The binder covered a surface of the target, a DUF1905 domain-containing protein from a Chloroflexota bacterium, where strands and loops presented hydrophobic side chains and exposed backbone among several lysines. All structures and effects described here came from a computer model's assessment of the interface, and none was measured.

Target sequence: MSPSPPHRRDLSQLGPSAAVLRFSIGDYFIGVAGPRTFRGKVRYFKPETASGLAVIDIPAAVTKELGGLKQLKVKGVINGVEFTSNTMPAGGGILAVSVSKKLLDAAKLSVGDRADVEIERL

Starting binder, a 94-residue minibinder: MTKKEFKKKFKKFARKKLKMSEEDAEELAEQAFNILDSFDPDEKEYIEDYVDAVKVLVKEYLKEEGYGEIFPVEEIEFDEEDISFLYEYLEEKI

Initially, the binder's second helix lay against target Q71 and N86, the following loop reached target K101 and K102, and the third helix covered target F45, L53, M88 and P89. Each variant was made from the running best, at first this starting design, and compared with it.

Substituting E to K at position 48 left predicted binding about the same, and the starting design was kept. The glutamate, in the third helix, had no steady target contact. The lysine put a positive charge near target K46, apparently at little cost.

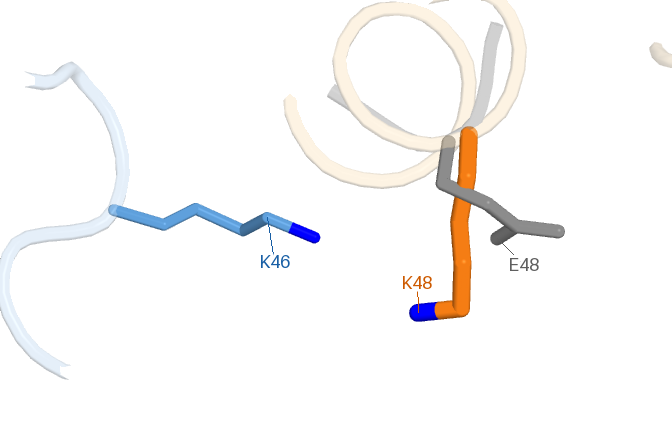
E to K at position 48 beside target K46, with the old side chain gray, the new one orange and target residues blue. Dashes in these pictures mark polar contacts in a single prediction; a bond that most other predictions lack is treated as absent in the text.

A variant combining E to W at position 43, Y to M at position 50 and L to Y at position 57 was predicted to bind far more weakly. The binder shifted. Its loop residue 43 gave up packing on target S100 and K101 and a hydrogen bond to the K101 backbone, and only grazed S98. Methionine lost the tyrosine's contacts with target L53 and M88. The new Y57 reached target L69 and P89, evidently without compensating.

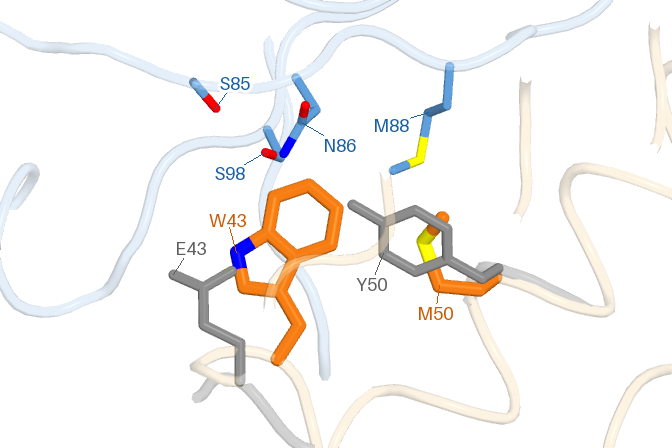
E to W at position 43 and Y to M at position 50, with the old binder overlaid on the new pose, near target S85, N86, M88 and S98.

The calculation disfavored A to S at position 53 together with E to D at position 64, both in the third helix. Serine kept the alanine's contact with target F45 and added M88, but a hydroxyl may be poorly suited to such nonpolar neighbors. The shorter aspartate lost a faint contact with target L69. Elsewhere, binder E43 left target S100 and K101, and binder Y50 left M88.

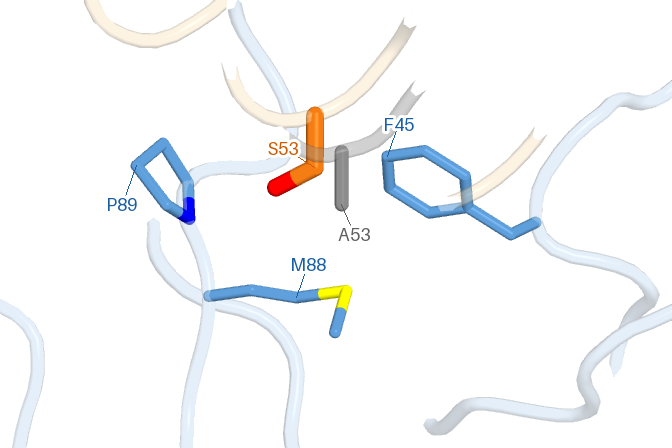
A to S at position 53, with target F45, M88 and P89.

K to R at position 44, paired with A to V at position 53, was predicted to improve binding, and this variant became the running best. Neither side chain at loop position 44 steadily touched the target. Valine, however, packed against target F45, M88 and P89, while binder V56 and L57 settled onto F45 and P89, respectively. Binder E43 and Y50 lost the same contacts as in the serine variant, so better filling of this hydrophobic patch was the likely benefit, although valine was not tested alone.

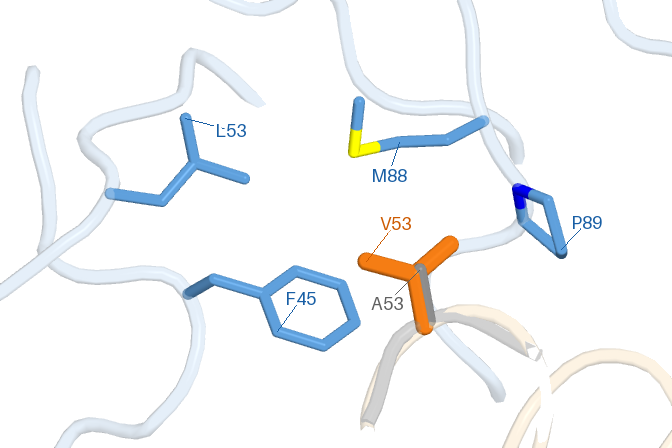
A to V at position 53, with the old binder overlaid on the new pose, among target F45, L53, M88 and P89.

Q to K at position 31 with E to Q at position 60 was expected to give a much weaker binder. The lysine, in the second helix, lost the glutamine's light contact with target Q71, and binder I35 also left Q71. At position 60, hydrogen bonds to the backbone of target G92 and G93 gave way to bonding with G91 and packing on L69. Either substitution could have been responsible.

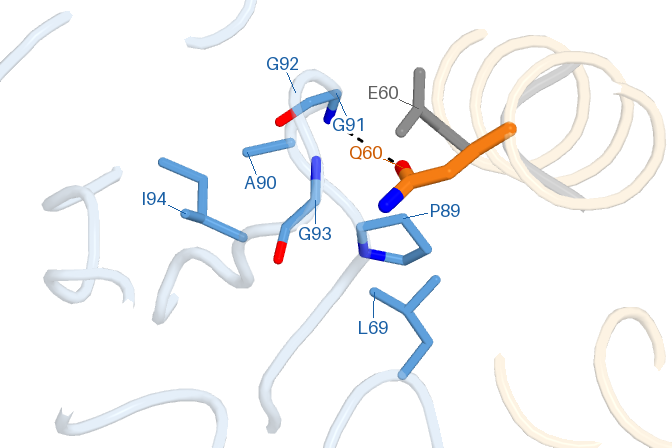
E to Q at position 60, near target L69 and the stretch from P89 to I94.

The next variant carried L to Q at position 57, E to R at position 60 and P to W at position 72, and was predicted to impair binding severely. The model could not place it reliably, so its contacts were unknown. Previously, binder L57 had rested on target P89 and binder E60 had bonded to the backbone of target G92 and G93, while binder P72 had no steady partner.

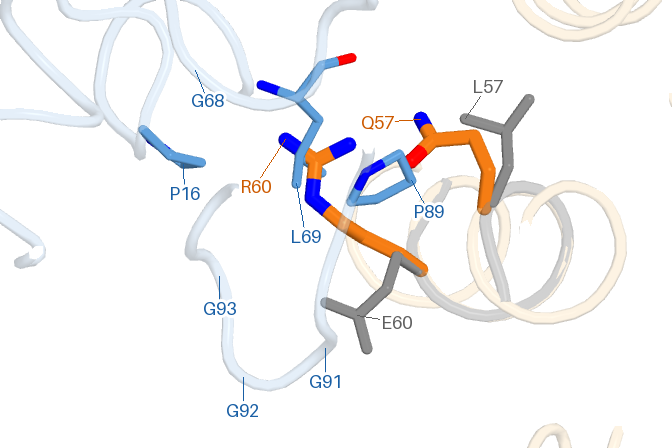
L to Q at position 57 and E to R at position 60, overlaid on the earlier pose, near target L69, P89 and G91 to G93.

On its own, Q to S at position 31 was predicted to diminish binding. Glutamine had brushed target L69, K70 and Q71, whereas serine brushed only Q71. Although binder Y46 gained a contact with target K101, the result suggested that the glutamine's reach mattered even where its contacts were light.

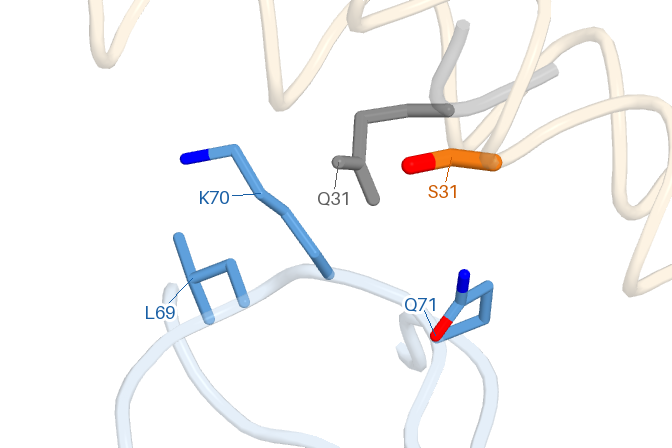
Q to S at position 31, with target L69, K70 and Q71.

Predicted binding was far weaker with V to I at position 53 and L to K at position 57. Isoleucine kept the valine's partners, but lysine left target P89 to hydrogen-bond with Q71. Binder V56 lost target F45, and binder E60 lost its bonds to the target backbone. Crowding by the larger isoleucine or a charge beside the hydrophobic patch may have disturbed the third helix.

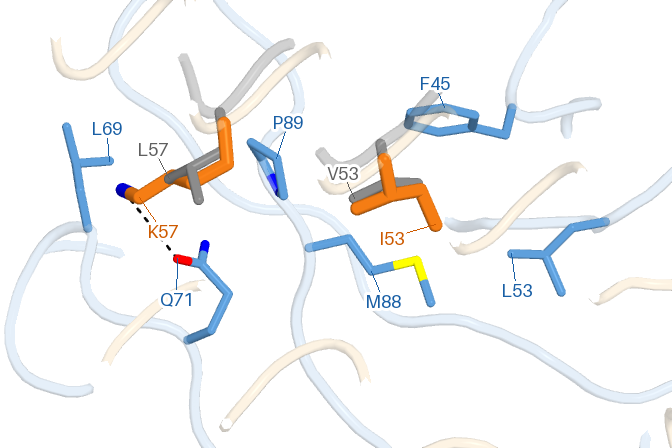
V to I at position 53 and L to K at position 57, with target F45, L53, Q71, M88 and P89.

I to L at position 35 and D to E at position 49 were together strongly disfavored by the calculation. Residue 35, in the second helix, kept target Q71 but traded P89 for M88, and residue 49, in the third, moved from target L53 to G52. The binder shifted, gaining a salt bridge from its D42 to target K102 but pulling its Y46 off target L53. Even chemically conservative substitutions could apparently upset the fit.

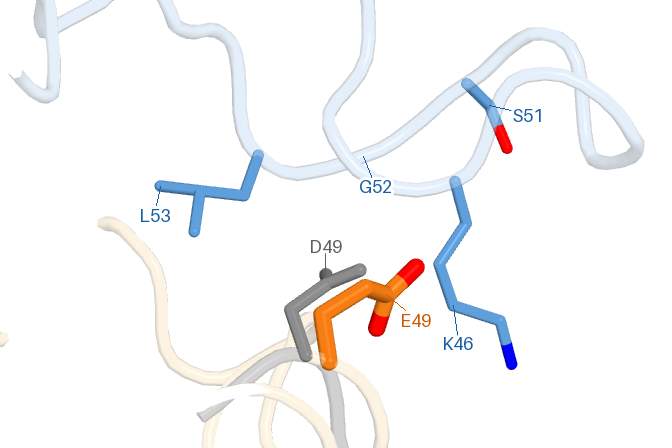
D to E at position 49, with target K46, S51, G52 and L53.

Three loop substitutions, S to E at position 21, Y to R at position 67 and P to F at position 72, were predicted to impair binding. None of the original residues steadily touched the target, and among the replacements only E21 grazed it, at S2. The binder shifted, but these contacts did not explain the result.

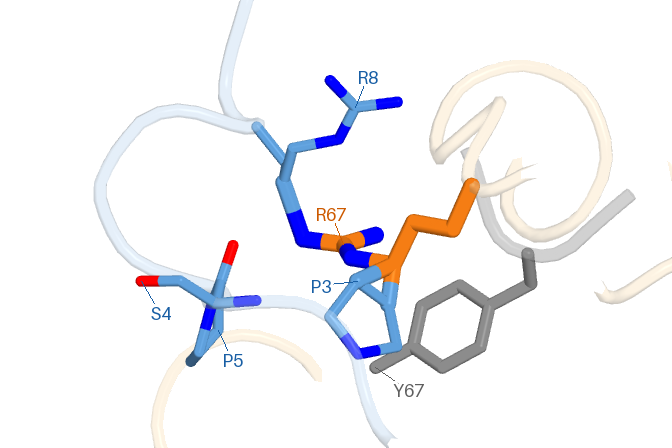
Y to R at position 67, with the old binder overlaid on the new pose, near target P3, S4, P5 and R8.

A variant with D to P at position 24 and L to Y at position 57 was predicted to bind much more weakly. Position 24 had no steady target contact either way, although proline can distort a helix. Tyrosine packed on target P89 as leucine had, but binder I35 lost P89 and binder E45 lost its salt bridge to target K101. The bulkier ring may have displaced its neighbors.

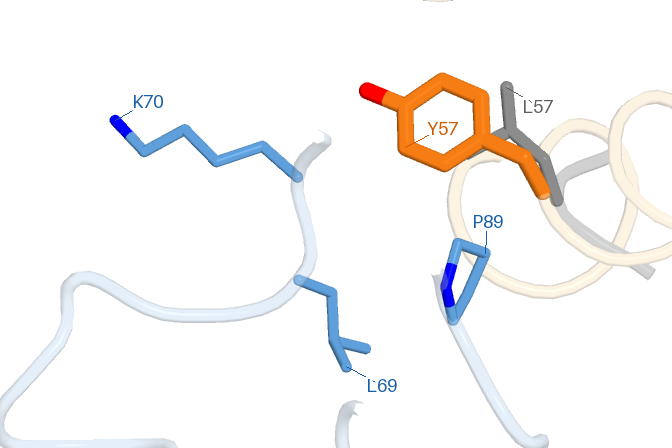
L to Y at position 57, with target L69, K70 and P89.

S to G at position 38, Y to L at position 46 and E to K at position 60 were jointly predicted to boost binding, and all were carried into the new running best. Glycine only grazed target N86, where serine had packed, and leucine kept the tyrosine's contacts with target G52 and L53. Lysine gave up the glutamate's backbone bonds and lay loosely near target L69, Q71 and P89. The binder shifted, and its I35 and L57 left target P89. Its second helix, however, made new contacts: E27 formed a salt bridge with target K70, Q31 packed on target Q71, and N34 bonded to the Q71 backbone. This closer seating may have supplied the gain.

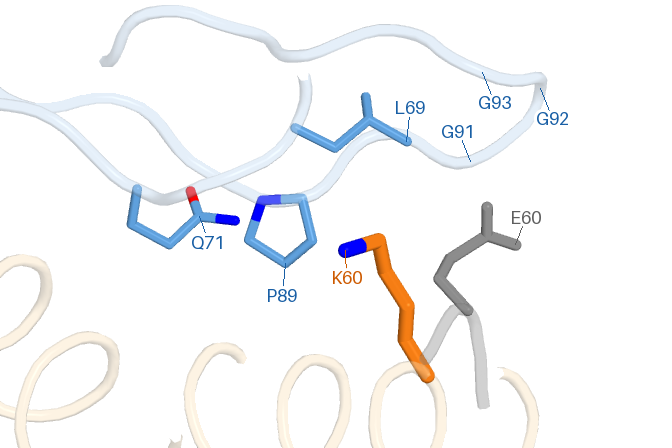
E to K at position 60, with target L69, Q71, P89 and G91 to G93.

A weaker binder was expected from E to N at position 27 combined with D to L at position 37. These second-helix acids had formed salt bridges with target K70 and K73, respectively. Asparagine made no steady contact, and leucine only skimmed K73 and N86. Lost charge pairing was a plausible cause, though the share of each substitution was unknown.

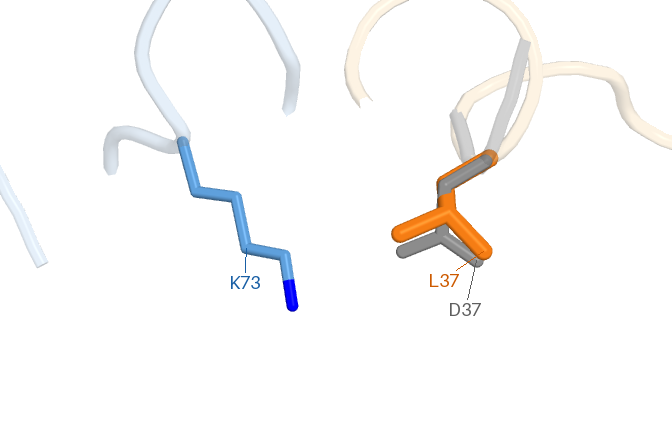
D to L at position 37, beside target K73.

The single substitution E to R at position 64 was predicted to tighten binding and was kept in the running best. Glutamate had scarcely reached target L69 from the third helix, whereas arginine packed against it. Arginine's long, flexible stem can probably lie along a leucine while its charged tip stays in water.

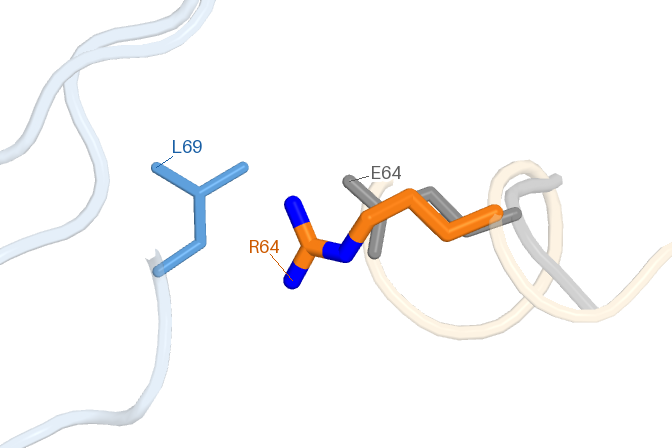
E to R at position 64, beside target L69.

The calculation heavily disfavored Q to R at position 31, L to A at position 46 and D to E at position 49 in combination. No dependable arrangement of the complex emerged. In the running best, binder Q31 and D49 had hydrogen-bonded to the backbone of target Q71 and L53, respectively, and binder L46 had covered target G52 and L53. Altering both regions at once may have removed too much support.

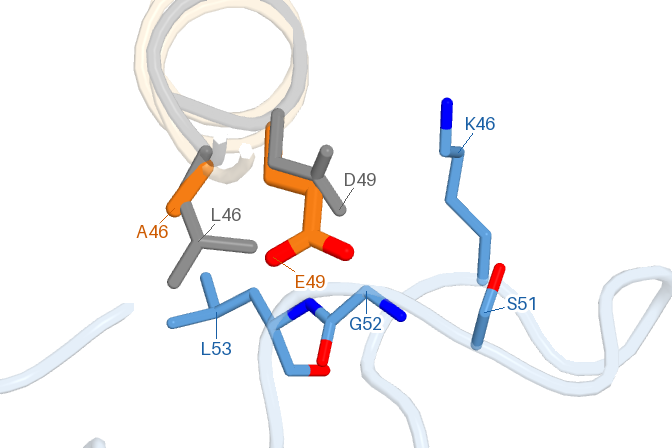
L to A at position 46 and D to E at position 49, overlaid on the earlier pose, with target K46, S51, G52 and L53.

E to G at position 27, D to Q at position 40 and K to L at position 60 made little difference to predicted binding and were not retained. Binder E27, by then only grazing target K70, lost that contact, and loop position 40 had no steady partner either way. Leucine kept target G91 and added P89. Binder I35 also regained P89, but binder E43 left target S100 and K101, so gains and losses may have balanced.

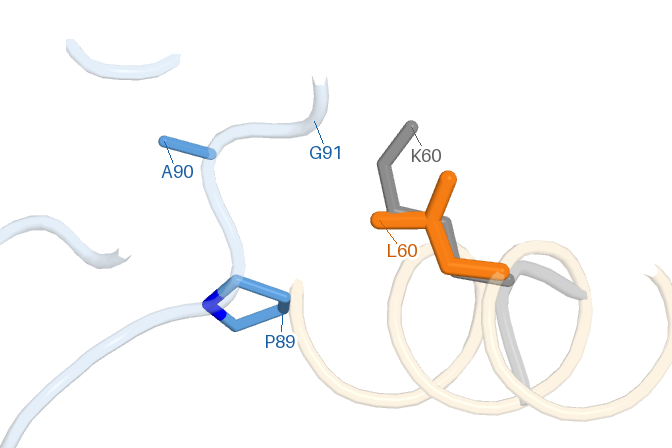
K to L at position 60, with target P89, A90 and G91.

N to I at position 34, D to W at position 49 and R to W at position 64 gave a variant predicted to bind more weakly. Isoleucine packed on target Q71 and L72, but the asparagine's hydrogen bonds to Q71 and N86 were gone. Binder W49 still covered target G52 and L53 while bonding to the backbone of S51 instead of L53, and binder W64 lost target L69. Added hydrophobic bulk seemed a poor exchange for these specific contacts.

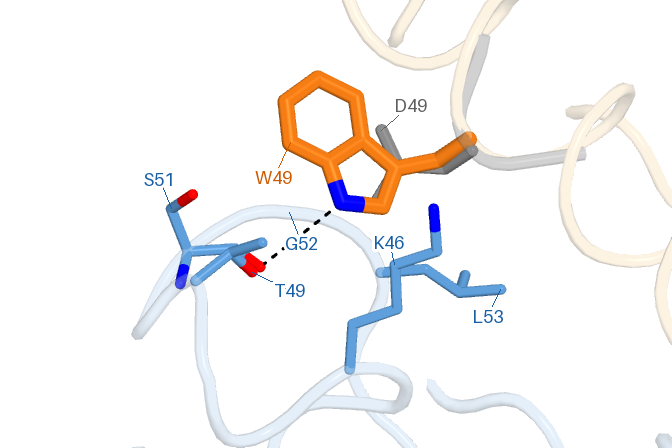
D to W at position 49, with target K46, T49, S51, G52 and L53.

Reverting G to S at position 38 was predicted to diminish binding. Serine packed on target N86 again, but binder N34, one helical turn away, lost its contacts with target Q71 and N86. This single substitution suggested that, in this version of the binder, even a small side chain held the second helix away from the target.

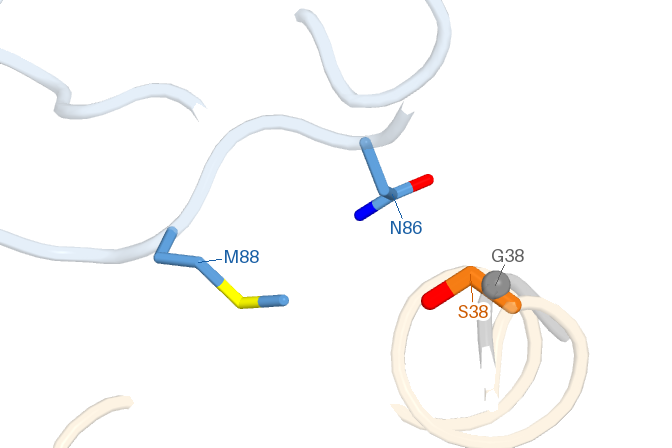
G to S at position 38, with target N86 and M88.

E to R at position 27 with E to K at position 43 was expected to yield a far weaker binder, and its placement on the target was uncertain. Binder E27 had lain near target K70, and binder E43 had packed on target S100 and bonded to the K101 backbone. Repulsion from the target's lysines was a reasonable but unconfirmed explanation.

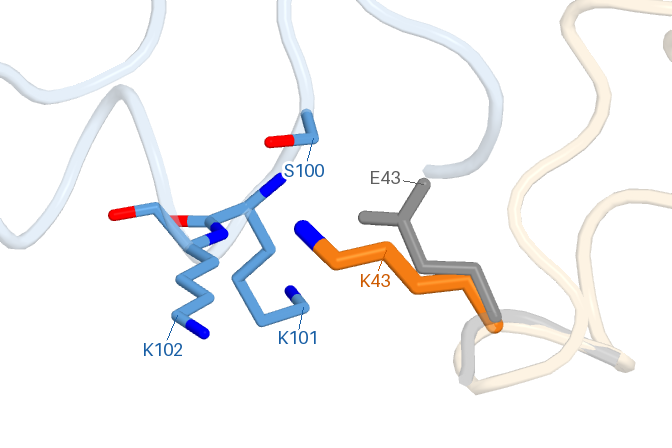
E to K at position 43, overlaid on the earlier pose, with target S100, K101 and K102.

The best design overall was the variant that introduced R64, which also carried G38, R44, L46, V53 and K60. It was predicted to bind far more tightly than the starting design, with a confidently modelled interface.

Final sequence: MTKKEFKKKFKKFARKKLKMSEEDAEELAEQAFNILDGFDPDERELIEDYVDVVKVLVKKYLKREGYGEIFPVEEIEFDEEDISFLYEYLEEKI

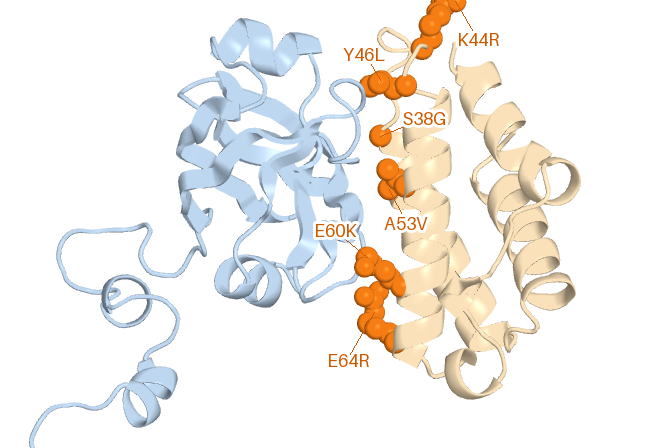
The whole final complex, with the target pale blue, the binder pale orange and side chains that differ from the start as orange spheres.

The predictions favored a compact hydrophobic face over target F45, L53, M88 and P89, supplied by binder I35, L46, Y50, V53 and V56. Valine appeared to suit position 53, and every variant that replaced binder L57 was strongly disfavored, although each carried other substitutions. Around this core, the modelled interface used binder Q31 and N34 to hydrogen-bond to the backbone of target Q71, and binder D49 to do the same at target L53. Glycine was preferred to serine at position 38, opposite target N86, and arginine to glutamate at position 64, against target L69. Position 60 appeared to accept either lysine or leucine beside target G91.

At the rim, the favored design kept acids facing the target's lysines, with binder D37 at K73, D52 at K46 and E43 near K101. The calculations argued against shortening Q31, putting polar or bulkier residues into the hydrophobic core, trading hydrogen-bonding side chains for large nonpolar ones, and reversing the charges at positions 27 and 43 together.